The target is an XRE family transcriptional regulator from Opitutaceae, possibly a single domain of it, and the binder is a nanobody.

Target sequence: MPIKKADLRREKICQEVIRLLQEEREQRALSMSEVAWRAGLSQQMVSYVERGLRMPTLDTLLRMADALEINLRKIIRKAEAAADQISVNETTNDS

Starting nanobody: QVQLQESGGGLVQAGGSLRLSCAASGNISDFTKMGWYRQAPGKEREFVAGIGDDNTFFADSVKGRFTISRDNAKNTVYLQMNSLKPEDTAVYYCAAFDREINRHYWGQGTQVTVSS

Structure prediction before any mutation:
Amino acid sequence: MPIKKADLRREKICQEVIRLLQEEREQRALSMSEVAWRAGLSQQMVSYVERGLRMPTLDTLLRMADALEINLRKIIRKAEAAADQISVNETTNDS
Amino acid sequence: QVQLQESGGGLVQAGGSLRLSCAASGNISDFTKMGWYRQAPGKEREFVAGIGDDNTFFADSVKGRFTISRDNAKNTVYLQMNSLKPEDTAVYYCAAFDREINRHYWGQGTQVTVSS
Repeated sequence: MPIKKADLRREKICQEVIRLLQEEREQRALSMSEVAWRAGLSQQMVSYVERGLRMPTLDTLLRMADALEINLRKIIRKAEAAADQISVNETTNDS
Repeated sequence: QVQLQESGGGLVQAGGSLRLSCAASGNISDFTKMGWYRQAPGKEREFVAGIGDDNTFFADSVKGRFTISRDNAKNTVYLQMNSLKPEDTAVYYCAAFDREINRHYWGQGTQVTVSS
């Protein structure tokens, strides 16, 4: 039984969480260096996560959300909604 | 409950150096992070440098020219500013962030003026 759709959905959720966190950082006019300092992460880690070169752990996501003073739960909820919309659109387009 | 006292600002010619100090007192914990911000006339306050457990953080505009260090025995953080440029002219603020209670503390600021 192929599980490619479930794997794709989870990947899209993770990518959307990262995108939303980056958007929040930019809206607050915070540099990656400042977020890293607040979060207790290296600047390289923040950069790699935002560039999609590193999959963050939950701890890394919590640290970034705390540094931005936002609720990670709300970010994840938005990402799930977006990934479900994208998955539906991709299925329609492929058909 | 954290008090920050800055010193070391002044007037300096372009290319010169200054060393800022920030002494912290009060209820300081191992989770209190210290750093520097600055605000130039007519601009928003911006991050300059921060010090973590074993690494340092810098704004791109100051990398390679500024360094940051800490004397834990004195609860004091230092900003060494080298190769100063007129665009570094600003009020420099020491900042502390306590991640446990999500609280920010600010010093009064010290003026740095870099002449051409």

Numbering runs sequentially along each chain, not by an antibody scheme. Nothing here is measured: all structures and changes in binding are model predictions.

The target's site includes helical S33, E34, A36, W37 and R38, then loop residues G40, L41 and S42, and helical Q43. Further along are helical R63, D66 and A67, and E69 in a loop.

At the start, binder K33, Y37, F47 and F57 pack against target W37, and binder Y37 hydrogen-bonds to target E34. In CDR3, H104 touches target R38 and E69, while R99 lies near the similarly charged target R63. Each design is compared with the reference, the best sequence so far, initially the starting nanobody.

## Design 1

With G35R/R99G, computed binding goes down sharply, and the model cannot place the binder reliably. G35 in CDR1 only grazes target W37, so arginine may have no room there. Removing R99 takes a positive charge away from target R63, but any benefit is hidden in this pair.

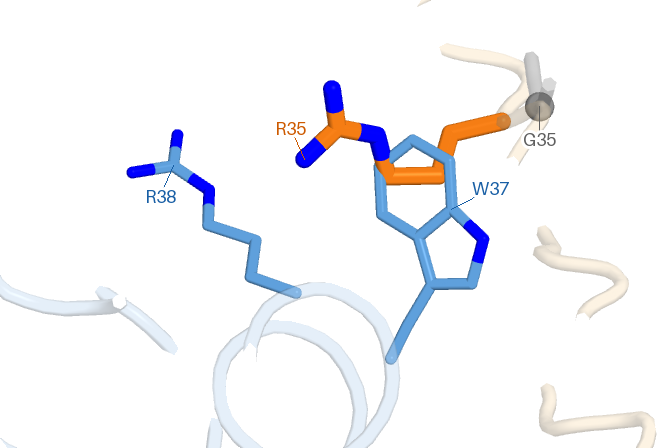
G35R overlaid on the reference pose near target W37 and R38, with the old side chain gray, the new one orange and target residues blue. In every panel, a dashed line is a polar contact in that particular model; the text follows the consensus of the predictions, so the two can differ.

## Design 2

K33Q/F57Y is a far better predicted binder. In CDR1, Q33 keeps the packing on target W37 and adds a hydrogen bond to its backbone. In CDR2, Y57 still covers target A36 and W37 and now bonds to the L41 backbone, plausibly through its hydroxyl. Binder N55 also reaches target S42. Either swap could account for the gain, and both enter the reference.

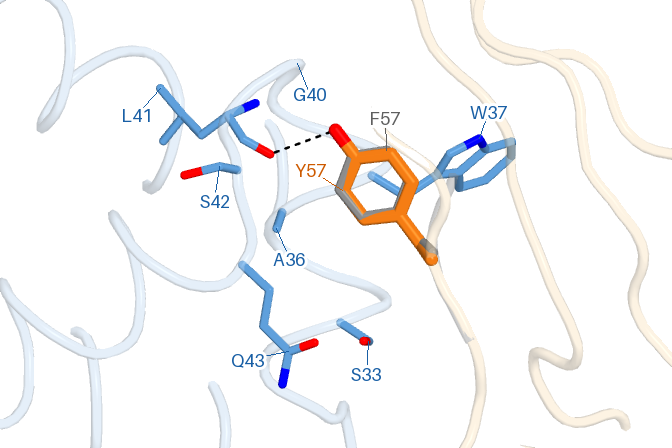
F57Y beside target A36, W37 and L41.

## Design 3

G50N/Y57R is predicted to be very damaging and yields no dependable pose. Asparagine adds bulk where CDR2 glycine just brushes target W37, while arginine replaces the ring lying on target A36 and W37 with a flexible, charged chain. Either could disrupt the fit.

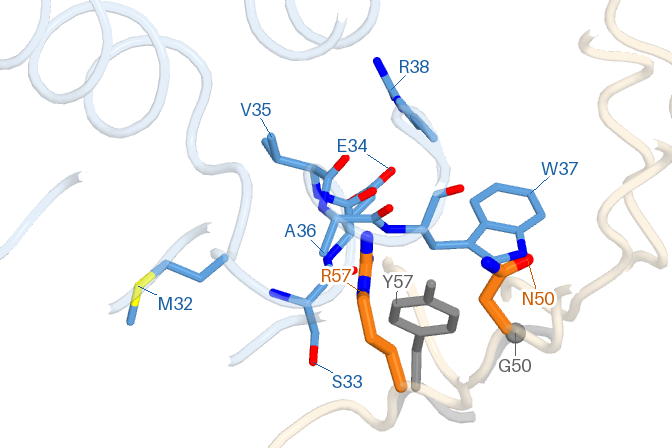
Y57R and G50N overlaid on the reference pose near target S33, A36 and W37.

## Design 4

G50L alone is far inferior by the score, again without a reliable pose. Even a hydrophobic side chain, normally a good partner for tryptophan, is not accepted. Binder G50 probably serves by leaving space for target W37.

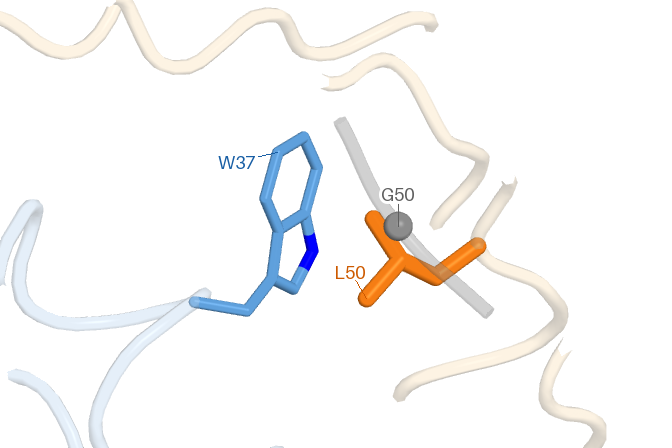
G50L beside target W37.

## Design 5

Y57W/R99M is predicted to impair binding. W57 keeps the bond to the target L41 backbone and extends its packing to G40 and L41, but binder N55 loses target S42. M99 ends the charge opposition with target R63, yet touches only R38, where arginine also reached A39 and G40. Those losses may outweigh the broader ring contact.

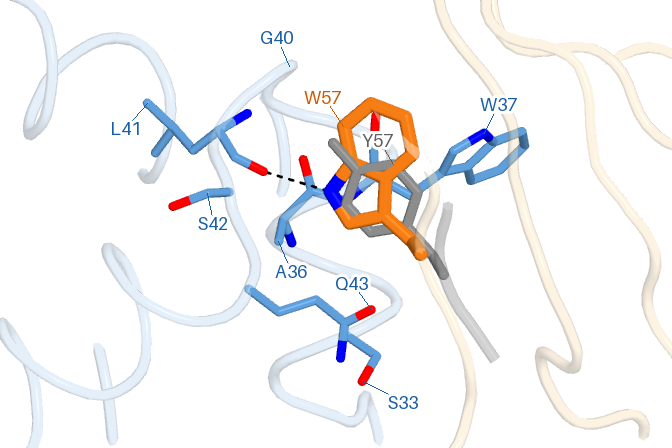
Y57W among target A36, W37, G40 and L41.

## Design 6

G35M sends computed binding steeply down, leaving no trustworthy pose. Methionine is flexible and uncharged, so charge cannot explain this result. As with arginine here, the likely problem is bulk beside target W37.

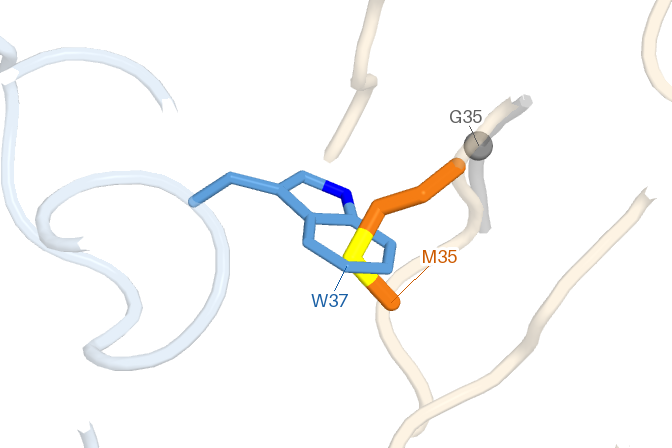
G35M overlaid on the reference pose beside target W37.

## Design 7

M34Y is predicted to improve binding. This CDR1 position bonds to target W37 through its backbone both before and after the swap. The gains lie elsewhere: the backbones of binder I51 and F58 bond to target W37 and Q43, respectively, and R99 bonds to the target A39 backbone. Tyrosine may act indirectly by settling the loops. Y34 joins the reference.

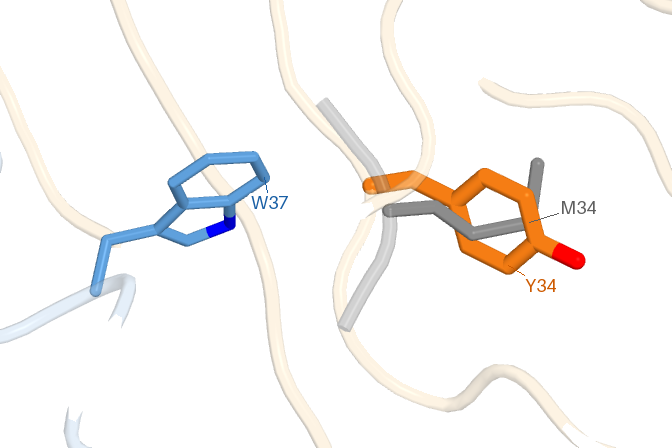
M34Y near target W37.

## Design 8

F31I is predicted to be tolerated, with essentially no change. Neither side chain at this CDR1 position holds a steady contact with the target. The binder I51 backbone bond to target W37 disappears at no evident cost. The reference keeps F31.

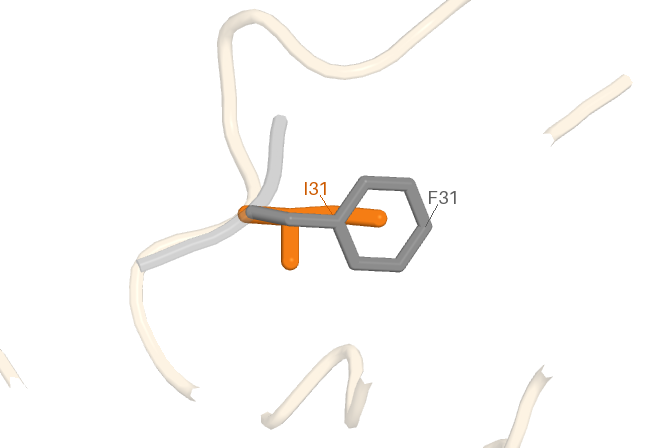
F31I, with no target residue close enough to draw.

## Design 9

Under F58Q/F97Y, computed binding stays about level. CDR2 position 58 bonds to target Q43 through its backbone, which glutamine can do equally well. In CDR3, Y97 packs on target W37 and R38 as phenylalanine does. Binder R99 loses target A39 and G40, and N102 loses its bond to the target D66 backbone, with little net effect. Neither swap is kept.

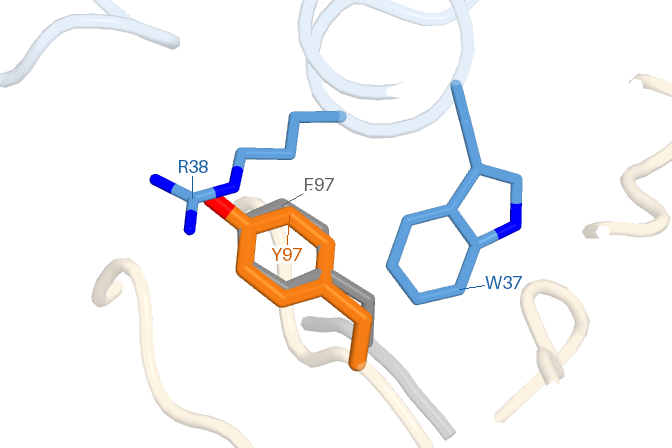
F97Y against target W37 and R38.

## Design 10

N55R/Y57W is a poorer predicted binder. R55 in CDR2 retains target S42 and adds a bond to the G40 backbone. W57 still bonds to the target L41 backbone, but its packing shifts from L41 and S42 to G40 and Q43, and binder I51 loses its bond to target W37. Both tryptophan designs decline, suggesting that tyrosine fits better, though neither tests the swap alone.

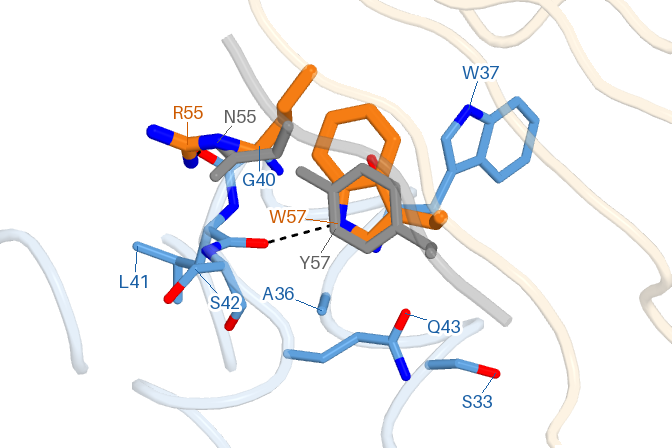
Y57W and N55R near target W37, G40, L41, S42 and Q43.

## Design 11

Y57S/N102H is inferior by the score. S57 bonds to the target S33 backbone and touches Q43, but gives up all of tyrosine's contacts with A36, W37, L41 and S42. Binder N55 shifts from target S42 to L41, and R99 leaves target G40. In CDR3, H102 keeps asparagine's contacts with target D66 and E69, so the missing ring seems the likelier cause.

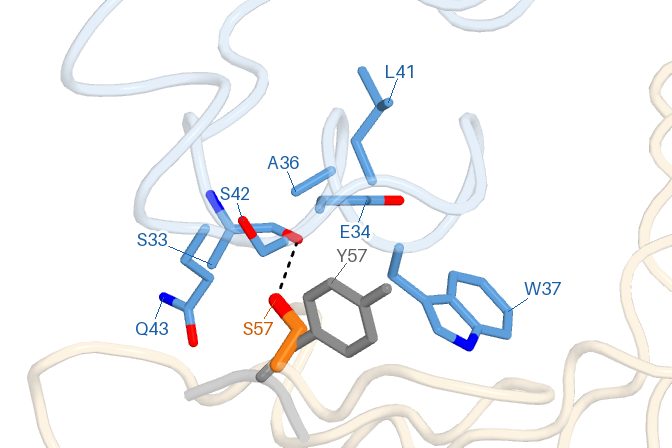
Y57S near target S33, A36, W37 and Q43.

## Design 12

G50L/F97N is predicted to impair binding severely, and no convincing pose emerges. N97 replaces a ring packed on target W37 and R38 with a small polar group. However, G50L has a similar effect by itself, so little can be learned about asparagine.

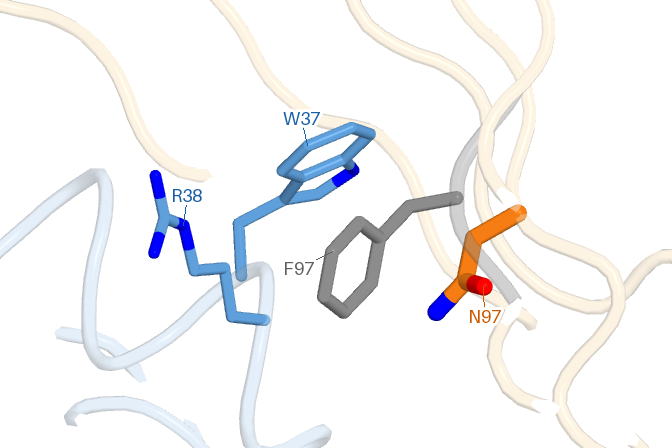
F97N overlaid on the reference pose near target W37 and R38.

## Design 13

With F97L/H104V, computed binding goes up. Both smaller, aliphatic CDR3 residues retain packing on target W37, and L97 also keeps target R38. Binder Y37 and N102 now hydrogen-bond to target R38, and N102 also bonds to the target A67 backbone. Binder I51 loses its W37 bond, and R99 leaves R38. Trimming the two rings may let R38 settle among polar partners. The pair is carried into the reference.

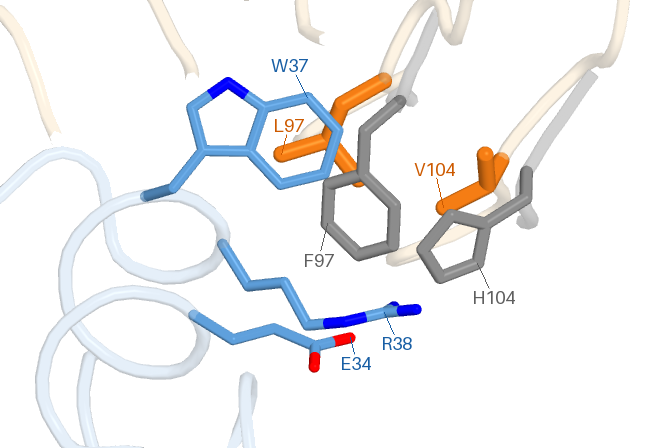
F97L and H104V around target E34, W37 and R38.

## Design 14

G35F/A95P is a much poorer predicted binder, with no reliable placement. Both original residues, G35 and A95 at the base of CDR3, only skim target W37. Phenylalanine probably crowds it, in line with the other swaps at 35, and proline may also distort the binder's backbone.

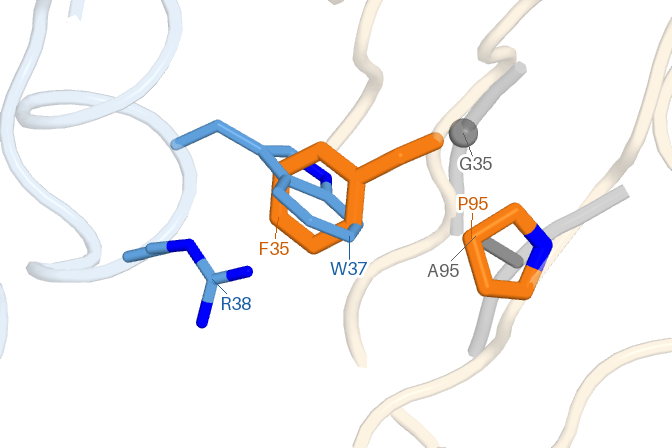
G35F and A95P overlaid on the reference pose near target W37 and R38.

## Design 15

A59D/A95K is predicted to be damaging. D59 in CDR2 loses alanine's faint contact with target S33. K95 packs on target W37 but brings a positive charge near target R38, which loses its bond to binder Y37. Binder N55 and Y57 also shed packing on target S42 and L41, although the F58 backbone gains a bond to target S33. Crowding and repulsion may both contribute.

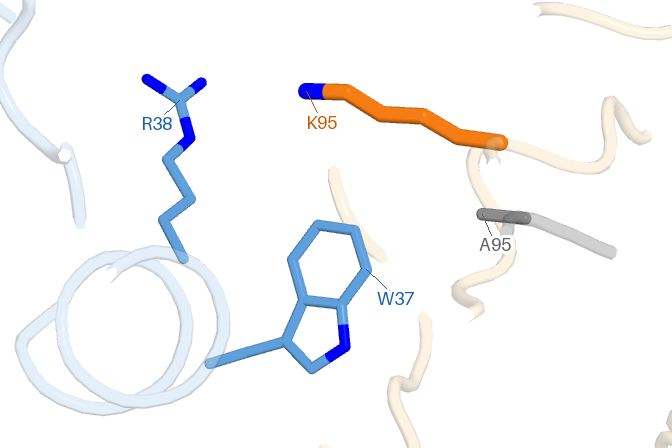
A95K beside target W37 and R38.

## Design 16

F58I/A95I lowers computed binding. I58 preserves the backbone bond to target Q43. I95 packs on target W37, but binder Y37 stops doing so. Since an uncharged residue at 95 also accompanies a decline, size may matter here, though neither swap at 95 in this or the previous design is isolated.

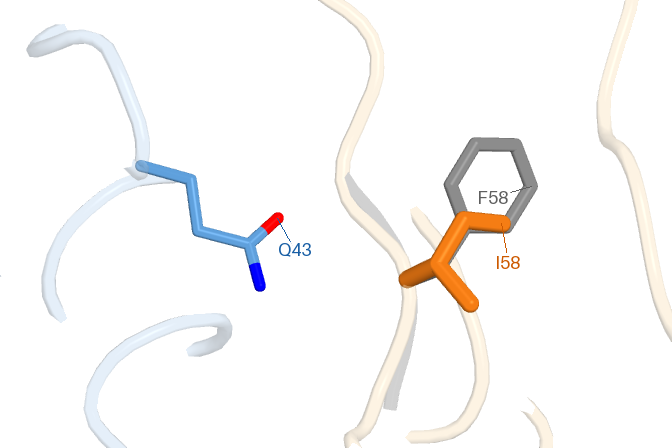
F58I near target Q43.

## Design 17

Y34D/N55Q is far inferior by the score. D34 keeps the backbone bond to target W37, and Q55 still touches target S42, so the local contacts do not explain the drop. Elsewhere, binder Y37 loses its bond to target R38, N102 its bond to the A67 backbone, and V104 its packing on W37. This would fit a structural role for Y34.

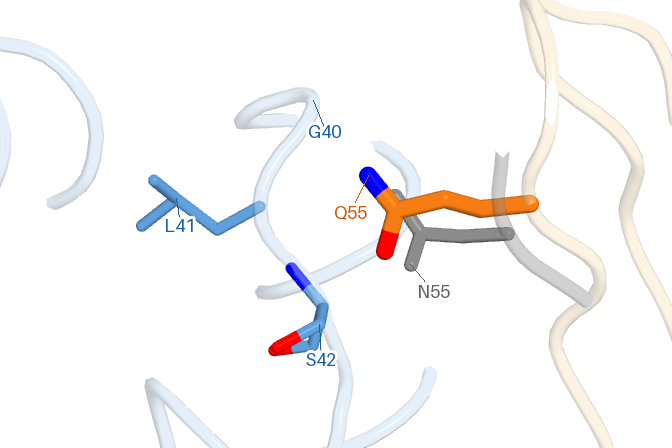
N55Q beside target G40, L41 and S42.

## Design 18

For Y57F/R99D, computed binding falls sharply and the pose becomes uncertain. F57 lacks the hydroxyl that presumably bonds to the target L41 backbone. D99 might attract target R63, but the site also holds acidic D66 and E69. The starting nanobody docks with F57, so aspartate or the combination may be responsible.

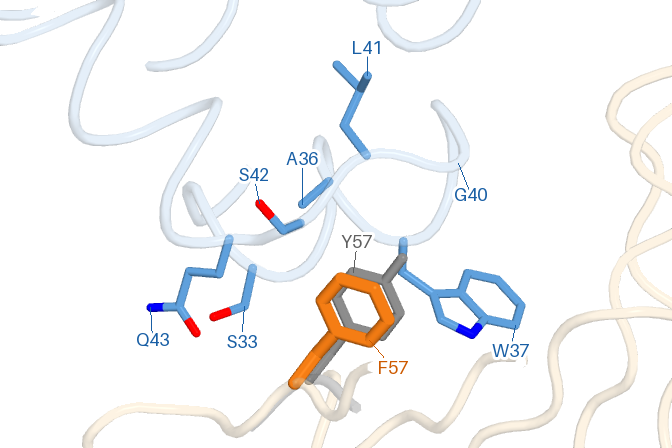
Y57F near target A36, W37, L41 and S42.

## What the predictions favor

The best overall is design 13, which carries K33Q/M34Y/F57Y/F97L/H104V. It is a far better predicted binder than the start, and its interface is modelled with confidence.

Final nanobody: QVQLQESGGGLVQAGGSLRLSCAASGNISDFTQYGWYRQAPGKEREFVAGIGDDNTYFADSVKGRFTISRDNAKNTVYLQMNSLKPEDTAVYYCAALDREINRVYWGQGTQVTVSS

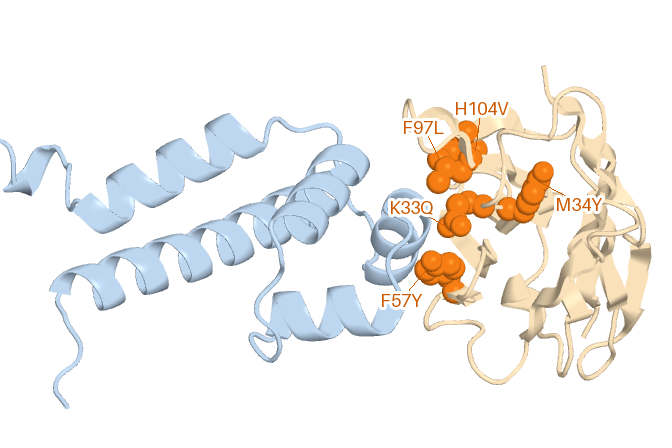
The final complex, with the target pale blue, the binder pale orange and the changed side chains as orange spheres.

The predictions favor a binder built around target W37. Framework Y37 and F47 pack on it and on target E34, joined around the tryptophan by binder Q33, Y57, L97 and V104. Space appears just as important: keep glycine at binder 35 and 50, where single bulky swaps abolish a reliable pose, and probably alanine at 95.

Around this core, they favor neutral side chains that can hydrogen-bond. Binder Q33 reaches the target W37 backbone and Y57 the L41 backbone. Binder Y37 bonds to target E34 and R38, while N102 links target R38, E69 and the backbones of D66 and A67. Compact hydrophobic residues at binder 97 and 104 suit this arrangement as a pair, and tyrosine at 34 seems to support the interface indirectly.

Binder 31 accepts isoleucine, and 58, which bonds through its backbone, appears to accept glutamine. On the evidence of paired swaps, avoid replacing Y57, putting aspartate at 34 or adding positive charge at 95 beside target R38. Binder R99 looks unfavorable next to target R63, yet no design that replaces it improves predicted binding.